The target is an FAD-binding FR-type domain-containing protein from Actinomycetes, possibly one domain of a longer chain. Domains of this family hold a flavin cofactor used in electron transfer.

Target sequence: MPLAAVPEELLHAVVARERVTPVITELTLEPLGATLEYLPGQYVLVCDEDYRVPVRSYSLASAPEPGGRLTLLVTRVEGGATSVWLADEVSTGDRVLVSGPYGTFVANTEAGRPVLCLAGGSGLAPVRALAQDAVRRGVPDPFTVFFSGRTEQDLIDQETFRDWGREHPRFRYLRTLTGAAGPAPLGRVGTVLPELVDDLSEHEIFIAGAPGFVAAGVRVARDLGCRPGRLHTEEFYAEPQPWGTEMSGE

The binder is a nanobody, a single antibody domain that reaches its target mainly through three loops, CDR1, CDR2 and CDR3. Residues are numbered sequentially along each chain.

Starting design: QVQLVESGGGLVQPGGSLRLSCAASGFPIIEYAMGWFRQDPGKEREFVAALRPIGTKTAYADSVKGRFTISRDNAKNTLYLQMNNPKPEDTAVYYCARAETGKNVKSIEEYDYWGQGTQVTVSS

Predicted complex (target, then binder):
Amino acid sequence: MPLAAVPEELLHAVVARERVTPVITELTLEPLGATLEYLPGQYVLVCDEDYRVPVRSYSLASAPEPGGRLTLLVTRVEGGATSVWLADEVSTGDRVLVSGPYGTFVANTEAGRPVLCLAGGSGLAPVRALAQDAVRRGVPDPFTVFFSGRTEQDLIDQETFRDWGREHPRFRYLRTLTGAAGPAPLGRVGTVLPELVDDLSEHEIFIAGAPGFVAAGVRVARDLGCRPGRLHTEEFYAEPQPWGTEMSGE
Amino acid sequence: QVQLVESGGGLVQPGGSLRLSCAASGFPIIEYAMGWFRQDPGKEREFVAALRPIGTKTAYADSVKGRFTISRDNAKNTLYLQMNNPKPEDTAVYYCARAETGKNVKSIEEYDYWGQGTQVTVSS
């Protein structure tokens, strides 16, 4: 695996913006000059070219593509200036400053281990990039995507993952819904995953999502025997809330 | 909850070295401008060094250029100040601070969260 490149700061233009769930927007960026070199699972820092919005990090949601286009999955957070800008306000042609690549959420493709990815919300972004790369390589080792959403409409790319499962015997798509009625399985990752996977002692594990999702994923992965050195996490922080954000769940 | 906790202060001889650490929790430091400030008793805090997430990466007070180095470890969510060749006038309480933007990193008003400080004493 090559060493991480020195991060670059590269100007991009928005070429597509599409709401893909009630709260997630898919943003496609085209380089205006040099292309960003990165490994699947890495992330970038983003702001406007005038530094008016706070810098925020976004995992790249696709494996590297010819032409250097980048894809982001942006969760819109109320009161979050950068997420609101990217989700609601940018138009085709608007410029976005991108710094990267960053992160060590990358697969060791030479190890030959089965891979389990747990994704919640926009944490799907780095998982989708890892999965797409594995599919492009012919899925040489078992590769499982477990995607948790609140409701059916929050689960983007389901048909793509199902198609990959049909095309590749070692590719497996699993899902859970935490909040609404719909097809099974229902529940949180901590209760649903043990019913679908029974042993993780040989796996490389990737967990991406909000801090609570990551914490629950780590706990259940450890309970299923995962090794600490093979557990990779990436947390997506909510932007600061107004005063009085309570710590519910005493 | 945002917290900044400095450590690594202490007594150091002139010409020696000391590394200060600032462990951050509740936010990822890679997204923020981060700074070190210092304060003598009875004086105002003064800028020492800052690190930006994008753009011109580092800024230093003239009095520490070439001797101090600011850096960070994103995996540990920790900011550092490497203090080489410290002088008696570097004696102060050193504070770690966070700013939402990197526009005016030398301006104390840009920083919204502060650590408790760590004492550095350079023997005379």

The site combines strand residues (Glu9, Leu45, Cys47, Arg56, Ser57, Leu97, Ser99) with loop residues (Asp50 to Val55, Tyr102, Pro240, Pro242). It offers a greasy patch around Leu45, Val55 and Leu97, with charge at its edges from Glu9, Arg52 and Arg56. In the starting model, the binder's Ile54 sits on the greasy patch, its Glu31 and Glu100 pair with target Arg56, and its Lys57 pairs with target Glu9. Structures and outcomes alike are model predictions; no experiment has tested any of them.

The first variant combines Ile30 to Pro and Tyr32 to Glu in CDR1 with Glu100 to Asp in CDR3. Ile30 lies against target Tyr43, Leu45 and Tyr102; Tyr32 hydrogen-bonds to Arg56; Glu100 forms a salt bridge with Arg56 and touches Pro54. The variant is predicted to bind far more weakly, so the working design stays as it is. The model finds no placement it trusts, so there are no new contacts to read, and the three substitutions cannot be separated.

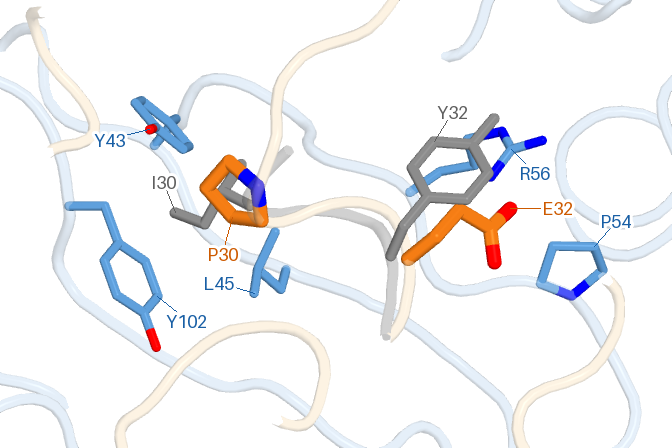
Ile30 to Pro and Tyr32 to Glu, laid onto the earlier design's pose, with the old side chains gray, the new ones orange and target residues Tyr43, Leu45, Pro54, Arg56 and Tyr102 blue. Each close-up shows one of several predicted models, with close polar atoms joined by dashes; a bond that most other predictions lack is treated as absent in the text.

Next, Ile30 to Pro is paired with Tyr32 to His and, in CDR2, Lys57 to Leu. Lys57 holds a salt bridge with target Glu9, which leucine cannot form. Again the prediction is far weaker binding, and the working design is kept. No reliable pose emerges. Losing the charge pair may contribute, but proline at 30 is also present, and nothing here isolates either.

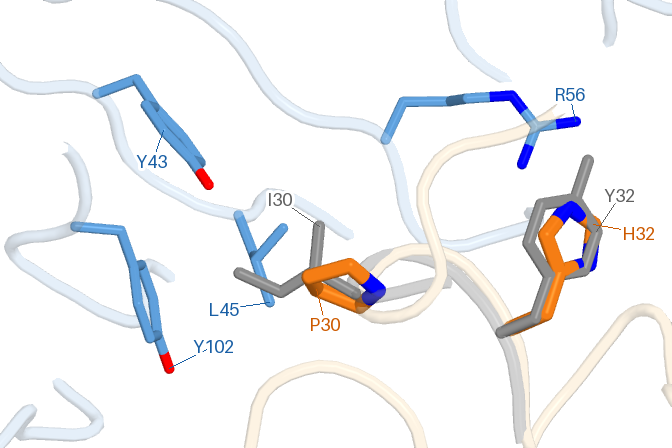
Ile30 to Pro and Tyr32 to His, laid onto the earlier design's pose, near target residues Tyr43, Leu45, Arg56 and Tyr102.

Another variant carries Pro28 to Leu and Glu31 to Ser in CDR1, plus Pro53 to Leu in CDR2. Pro28 rests on target Tyr237 and Pro53 on Val55. Glu31 does more: a salt bridge with Arg56 and hydrogen bonds to Ser57, one of them to its backbone. This variant is predicted to bind far more weakly, and the working design does not change. The model cannot place it dependably. Serine has no charge to offer Arg56, a plausible part of the loss.

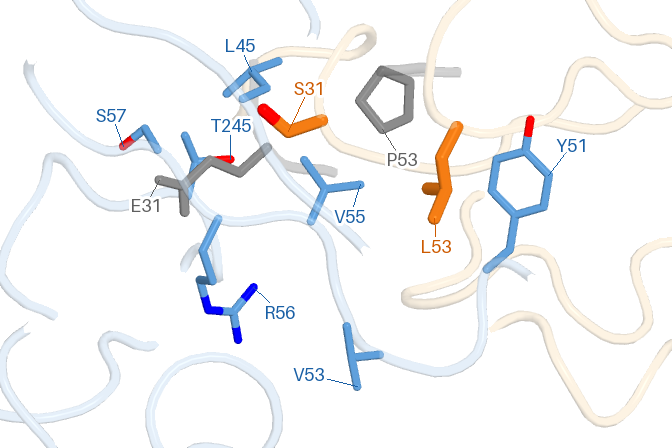
Glu31 to Ser and Pro53 to Leu, with target residues Leu45, Tyr51, Val53, Val55, Arg56, Ser57 and Thr245.

Now come Gly26 to Ala, Ile30 to Gln and Ile54 to Ala. Gly26 only grazes target Tyr237, while Ile54 is the central greasy contact, meeting Glu9, Leu45, Tyr51, Val55, Leu97 and Ser99. Far weaker binding is predicted, and the working design stands. With no trustworthy pose, the likeliest reading is that alanine is too small to cover the patch that isoleucine covers, though the other two substitutions may share the blame.

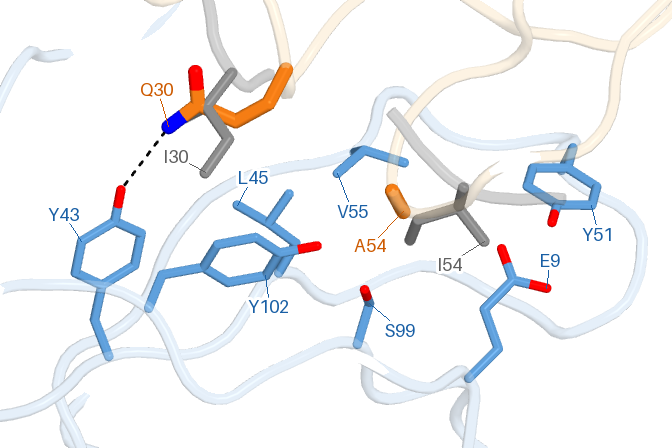
Ile54 to Ala and Ile30 to Gln, with target residues Glu9, Tyr43, Leu45, Tyr51, Val55, Ser99 and Tyr102.

The following variant changes Ile54 to Met, Lys57 to Trp and, in CDR3, Thr101 to Val. Ile54 and Lys57 have the roles already described; Thr101 has no lasting contact with the target. The variant is predicted to bind more tightly and becomes the working design. The binder shifts. Met54 stays on the greasy patch, Trp57 touches nothing steadily, and Val101 now meets target Arg52, Val53 and Pro54. Glu31 gives up its salt bridge with Arg56 and lies against Leu45 and Val55, while the binder's Arg52 gains target Tyr51. The added greasy contact at 101 may help, but the gain belongs to the set.

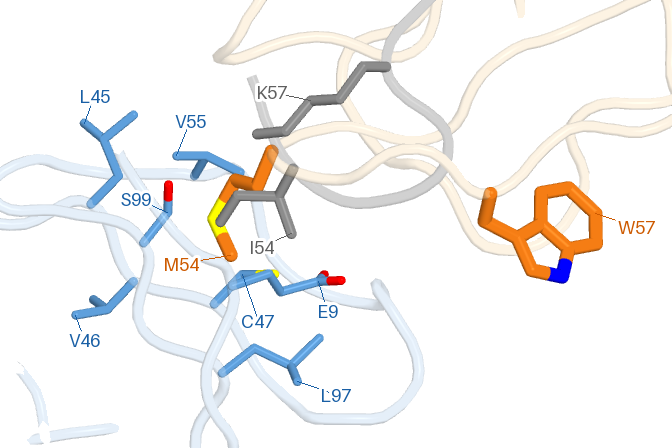
Ile54 to Met and Lys57 to Trp, with target residues Glu9, Leu45, Val46, Cys47, Val55, Leu97 and Ser99.

A single substitution follows: Glu31 to Met. In the shifted pose, Glu31 sits on target Leu45 and Val55 without a charged partner. With methionine there, the variant is predicted to bind more tightly, and it is carried forward. Met31 keeps both neighbors and adds Arg56, as the pose moves again. An uncharged, greasy side chain probably suits Leu45 and Val55 better than a carboxylate does.

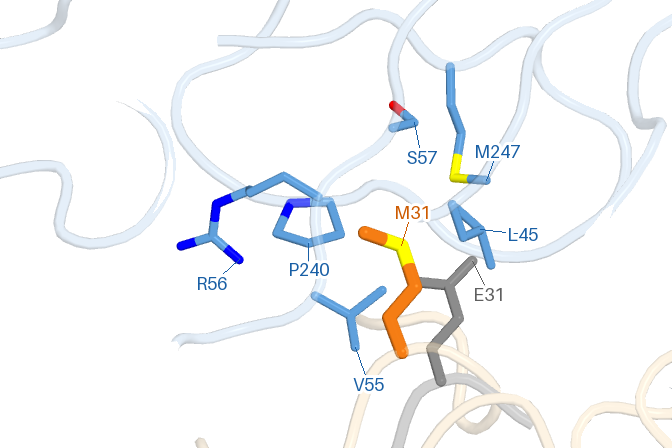
Glu31 to Met, with target residues Leu45, Val55, Arg56, Ser57, Pro240 and Met247.

Met54 to Leu is then tried alone. Met54 touches target Glu9, Leu45, Val46, Val55, Leu97 and Ser99. The variant is predicted to bind far more weakly, so methionine remains in the working design. The model loses its grip on the pose. Both side chains are greasy and similar in size, and the contacts do not explain so large a drop.

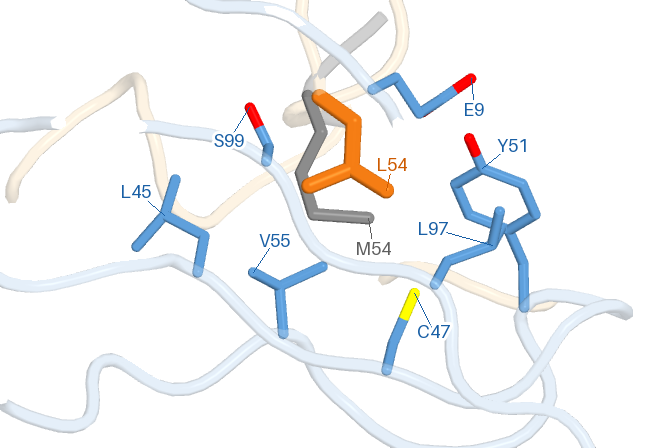
Met54 to Leu, with target residues Glu9, Leu45, Cys47, Tyr51, Val55, Leu97 and Ser99.

Here Pro28 to Tyr, Met31 to Ile and Met54 to Ser arrive together. Pro28 no longer has a steady contact; Met31 and Met54 both cover greasy surface. Predicted binding is far weaker, and the working design is retained. No dependable pose is found. Serine, small and polar, is probably a poor match for the patch under residue 54, but the separate effects remain unknown.

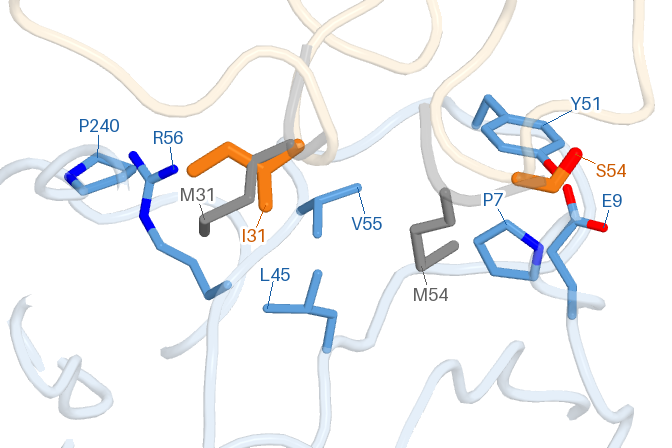
Met54 to Ser and Met31 to Ile, laid onto the earlier design's pose, with target residues Pro7, Glu9, Leu45, Tyr51, Val55, Arg56 and Pro240.

Another trio is Pro28 to Leu, Pro53 to Met and Gly55 to Ala. Pro53 lies against target Tyr51 and Val55, and the backbone of Gly55 hydrogen-bonds to Glu9. The variant is predicted to bind far more weakly, leaving the working design unchanged. The pose is again unreliable, and nothing in the model shows which substitution matters most.

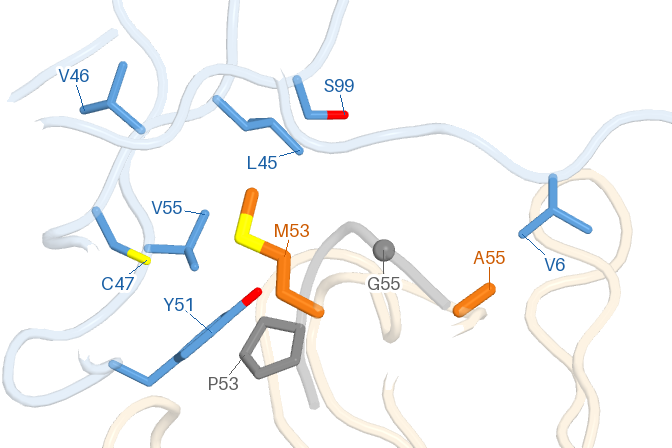
Pro53 to Met and Gly55 to Ala, laid onto the earlier design's pose, with target residues Val6, Leu45, Val46, Cys47, Tyr51, Val55 and Ser99.

Three earlier residues now return at once: Met31 to Glu, Trp57 to Lys and Val101 to Thr. Met31 touches Leu45, Val55 and Arg56, Trp57 nothing steady, and Val101 target Arg52, Val53 and Pro54. The variant is predicted to bind more weakly, and the working design holds. Glu31 loses Arg56, Lys57 reaches Glu9 and Tyr51, and Thr101 keeps all of valine's neighbors. The pose shifts, and Gly55 loses its hydrogen bond to Glu9. Restoring charge at 31 is a likely cost, in line with the single substitution there.

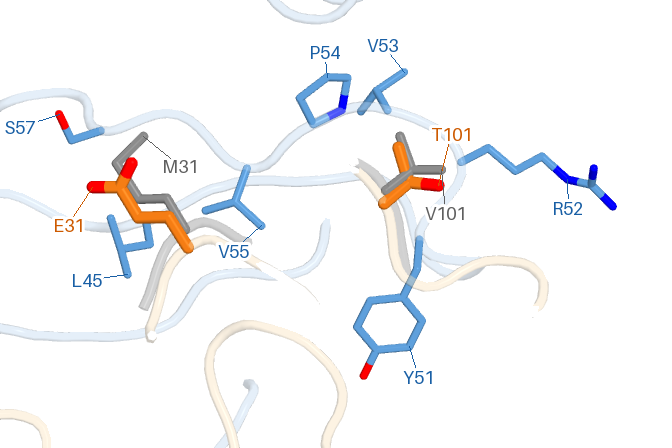
Val101 to Thr and Met31 to Glu, with target residues Leu45, Tyr51, Arg52, Val53, Pro54, Val55 and Ser57.

Met54 to Leu comes back, this time with Trp57 to Lys and Lys103 to Asp. Lys103, in CDR3, shares a backbone hydrogen bond with target Tyr51 and lies against target Arg52. Together the three are predicted to bind more tightly, and they enter the working design. Leu54 covers Glu9, Leu45, Val55 and Ser99, Lys57 rests on Tyr51, and Asp103 keeps both of its predecessor's contacts. A negative charge beside Arg52 should suit it better than a positive one. Leucine's effect evidently depends on its surroundings, though which partner rescues it is unresolved.

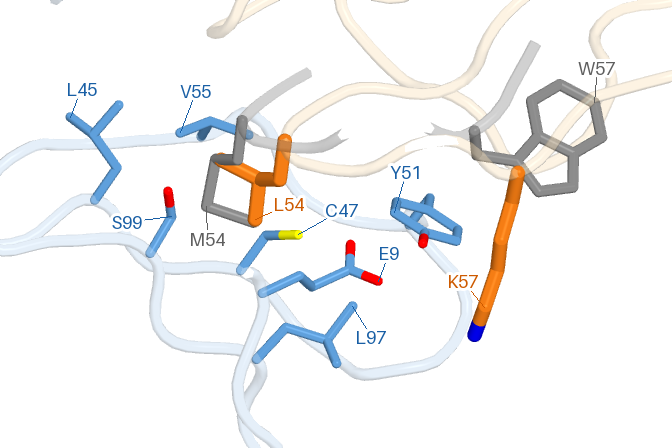
Met54 to Leu and Trp57 to Lys, with target residues Glu9, Leu45, Cys47, Tyr51, Val55, Leu97 and Ser99.

Gly55 to Ile is tested alone, at the position whose backbone hydrogen-bonds to Glu9. This variant is predicted to bind more weakly, leaving the working design in place. Ile55 touches Glu9, but the hydrogen bond is gone; a greasy contact with a charged residue is probably a poor exchange.

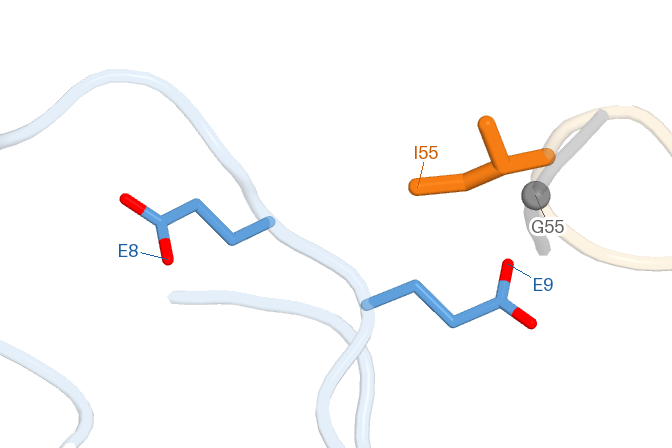
Gly55 to Ile, with target residues Glu8 and Glu9.

Val101 to Gly removes the side chain that meets target Arg52, Val53 and Pro54. Far weaker binding is predicted, and valine stays. Gly101 merely grazes Tyr51. Met31 also loses Arg56, and Asp103 its hydrogen bond with Tyr51. Glycine has no side chain to fill the space, which likely accounts for much of the loss.

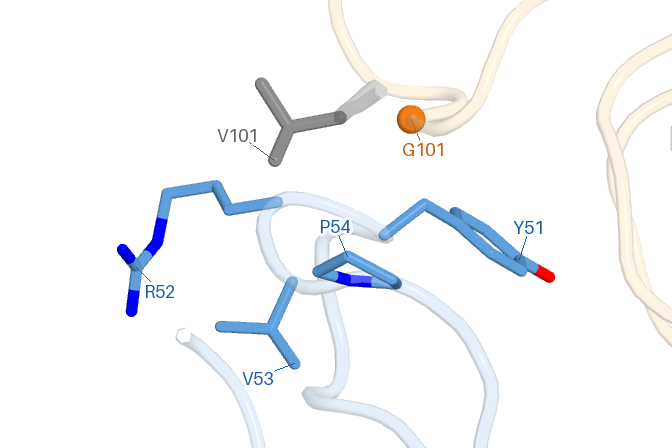
Val101 to Gly, with target residues Tyr51, Arg52, Val53 and Pro54.

Gly55 to Asp, again a lone substitution, puts a negative charge where the glycine backbone bonds to Glu9. The variant is predicted to bind more weakly, and glycine is kept. Asp55 has no steady contact, the pose shifts, and Ile30 leaves Leu45. Repulsion between two negative charges is the probable reason.

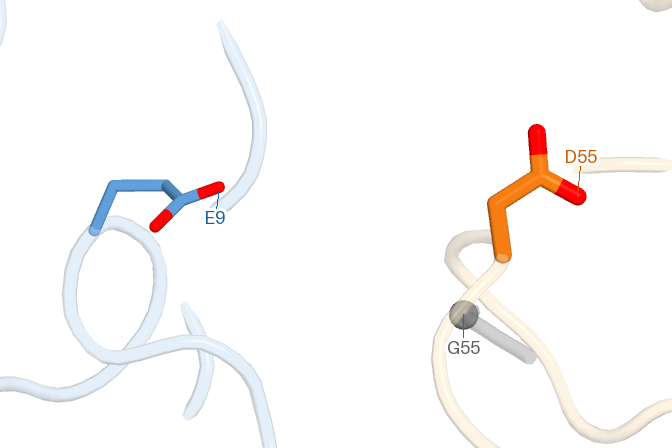
Gly55 to Asp, with target residue Glu9.

The best design overall is therefore the one with Met31, Leu54, Val101 and Asp103 in place of the starting residues, and with the original Lys57. It is predicted to bind far more tightly than the start.

Final design: QVQLVESGGGLVQPGGSLRLSCAASGFPIIMYAMGWFRQDPGKEREFVAALRPLGTKTAYADSVKGRFTISRDNAKNTLYLQMNNPKPEDTAVYYCARAEVGDNVKSIEEYDYWGQGTQVTVSS

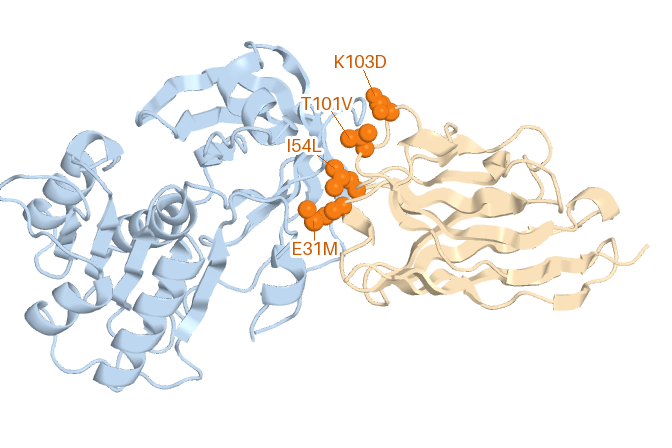
The whole final complex, target pale blue and binder pale orange, with the side chains that differ from the start as orange spheres.

For this target, the predictions favor a greasy center with selective polar contacts around it. Position 31 wants a long, uncharged side chain over Leu45 and Val55; methionine beats glutamate when tested alone in the shifted pose. Position 54 seems to want a sizeable greasy residue, since alanine and serine appear only in sets predicted to bind far more weakly, but leucine's opposite results show that context matters. Position 101 needs a real side chain against Arg52, Val53 and Pro54: glycine alone is costly, while threonine's own effect is unresolved. Position 55 is best left as glycine, whose backbone reaches Glu9; both isoleucine and aspartate weaken predicted binding on their own. Aspartate at 103 is a sensible match for Arg52, though it was never isolated. Position 57 is less settled, as both lysine and tryptophan occur in improved designs. Changes at Ile30, Tyr32 and Pro53 appear only in combinations with far weaker predicted binding, which is reason for caution rather than proof that each residue is essential.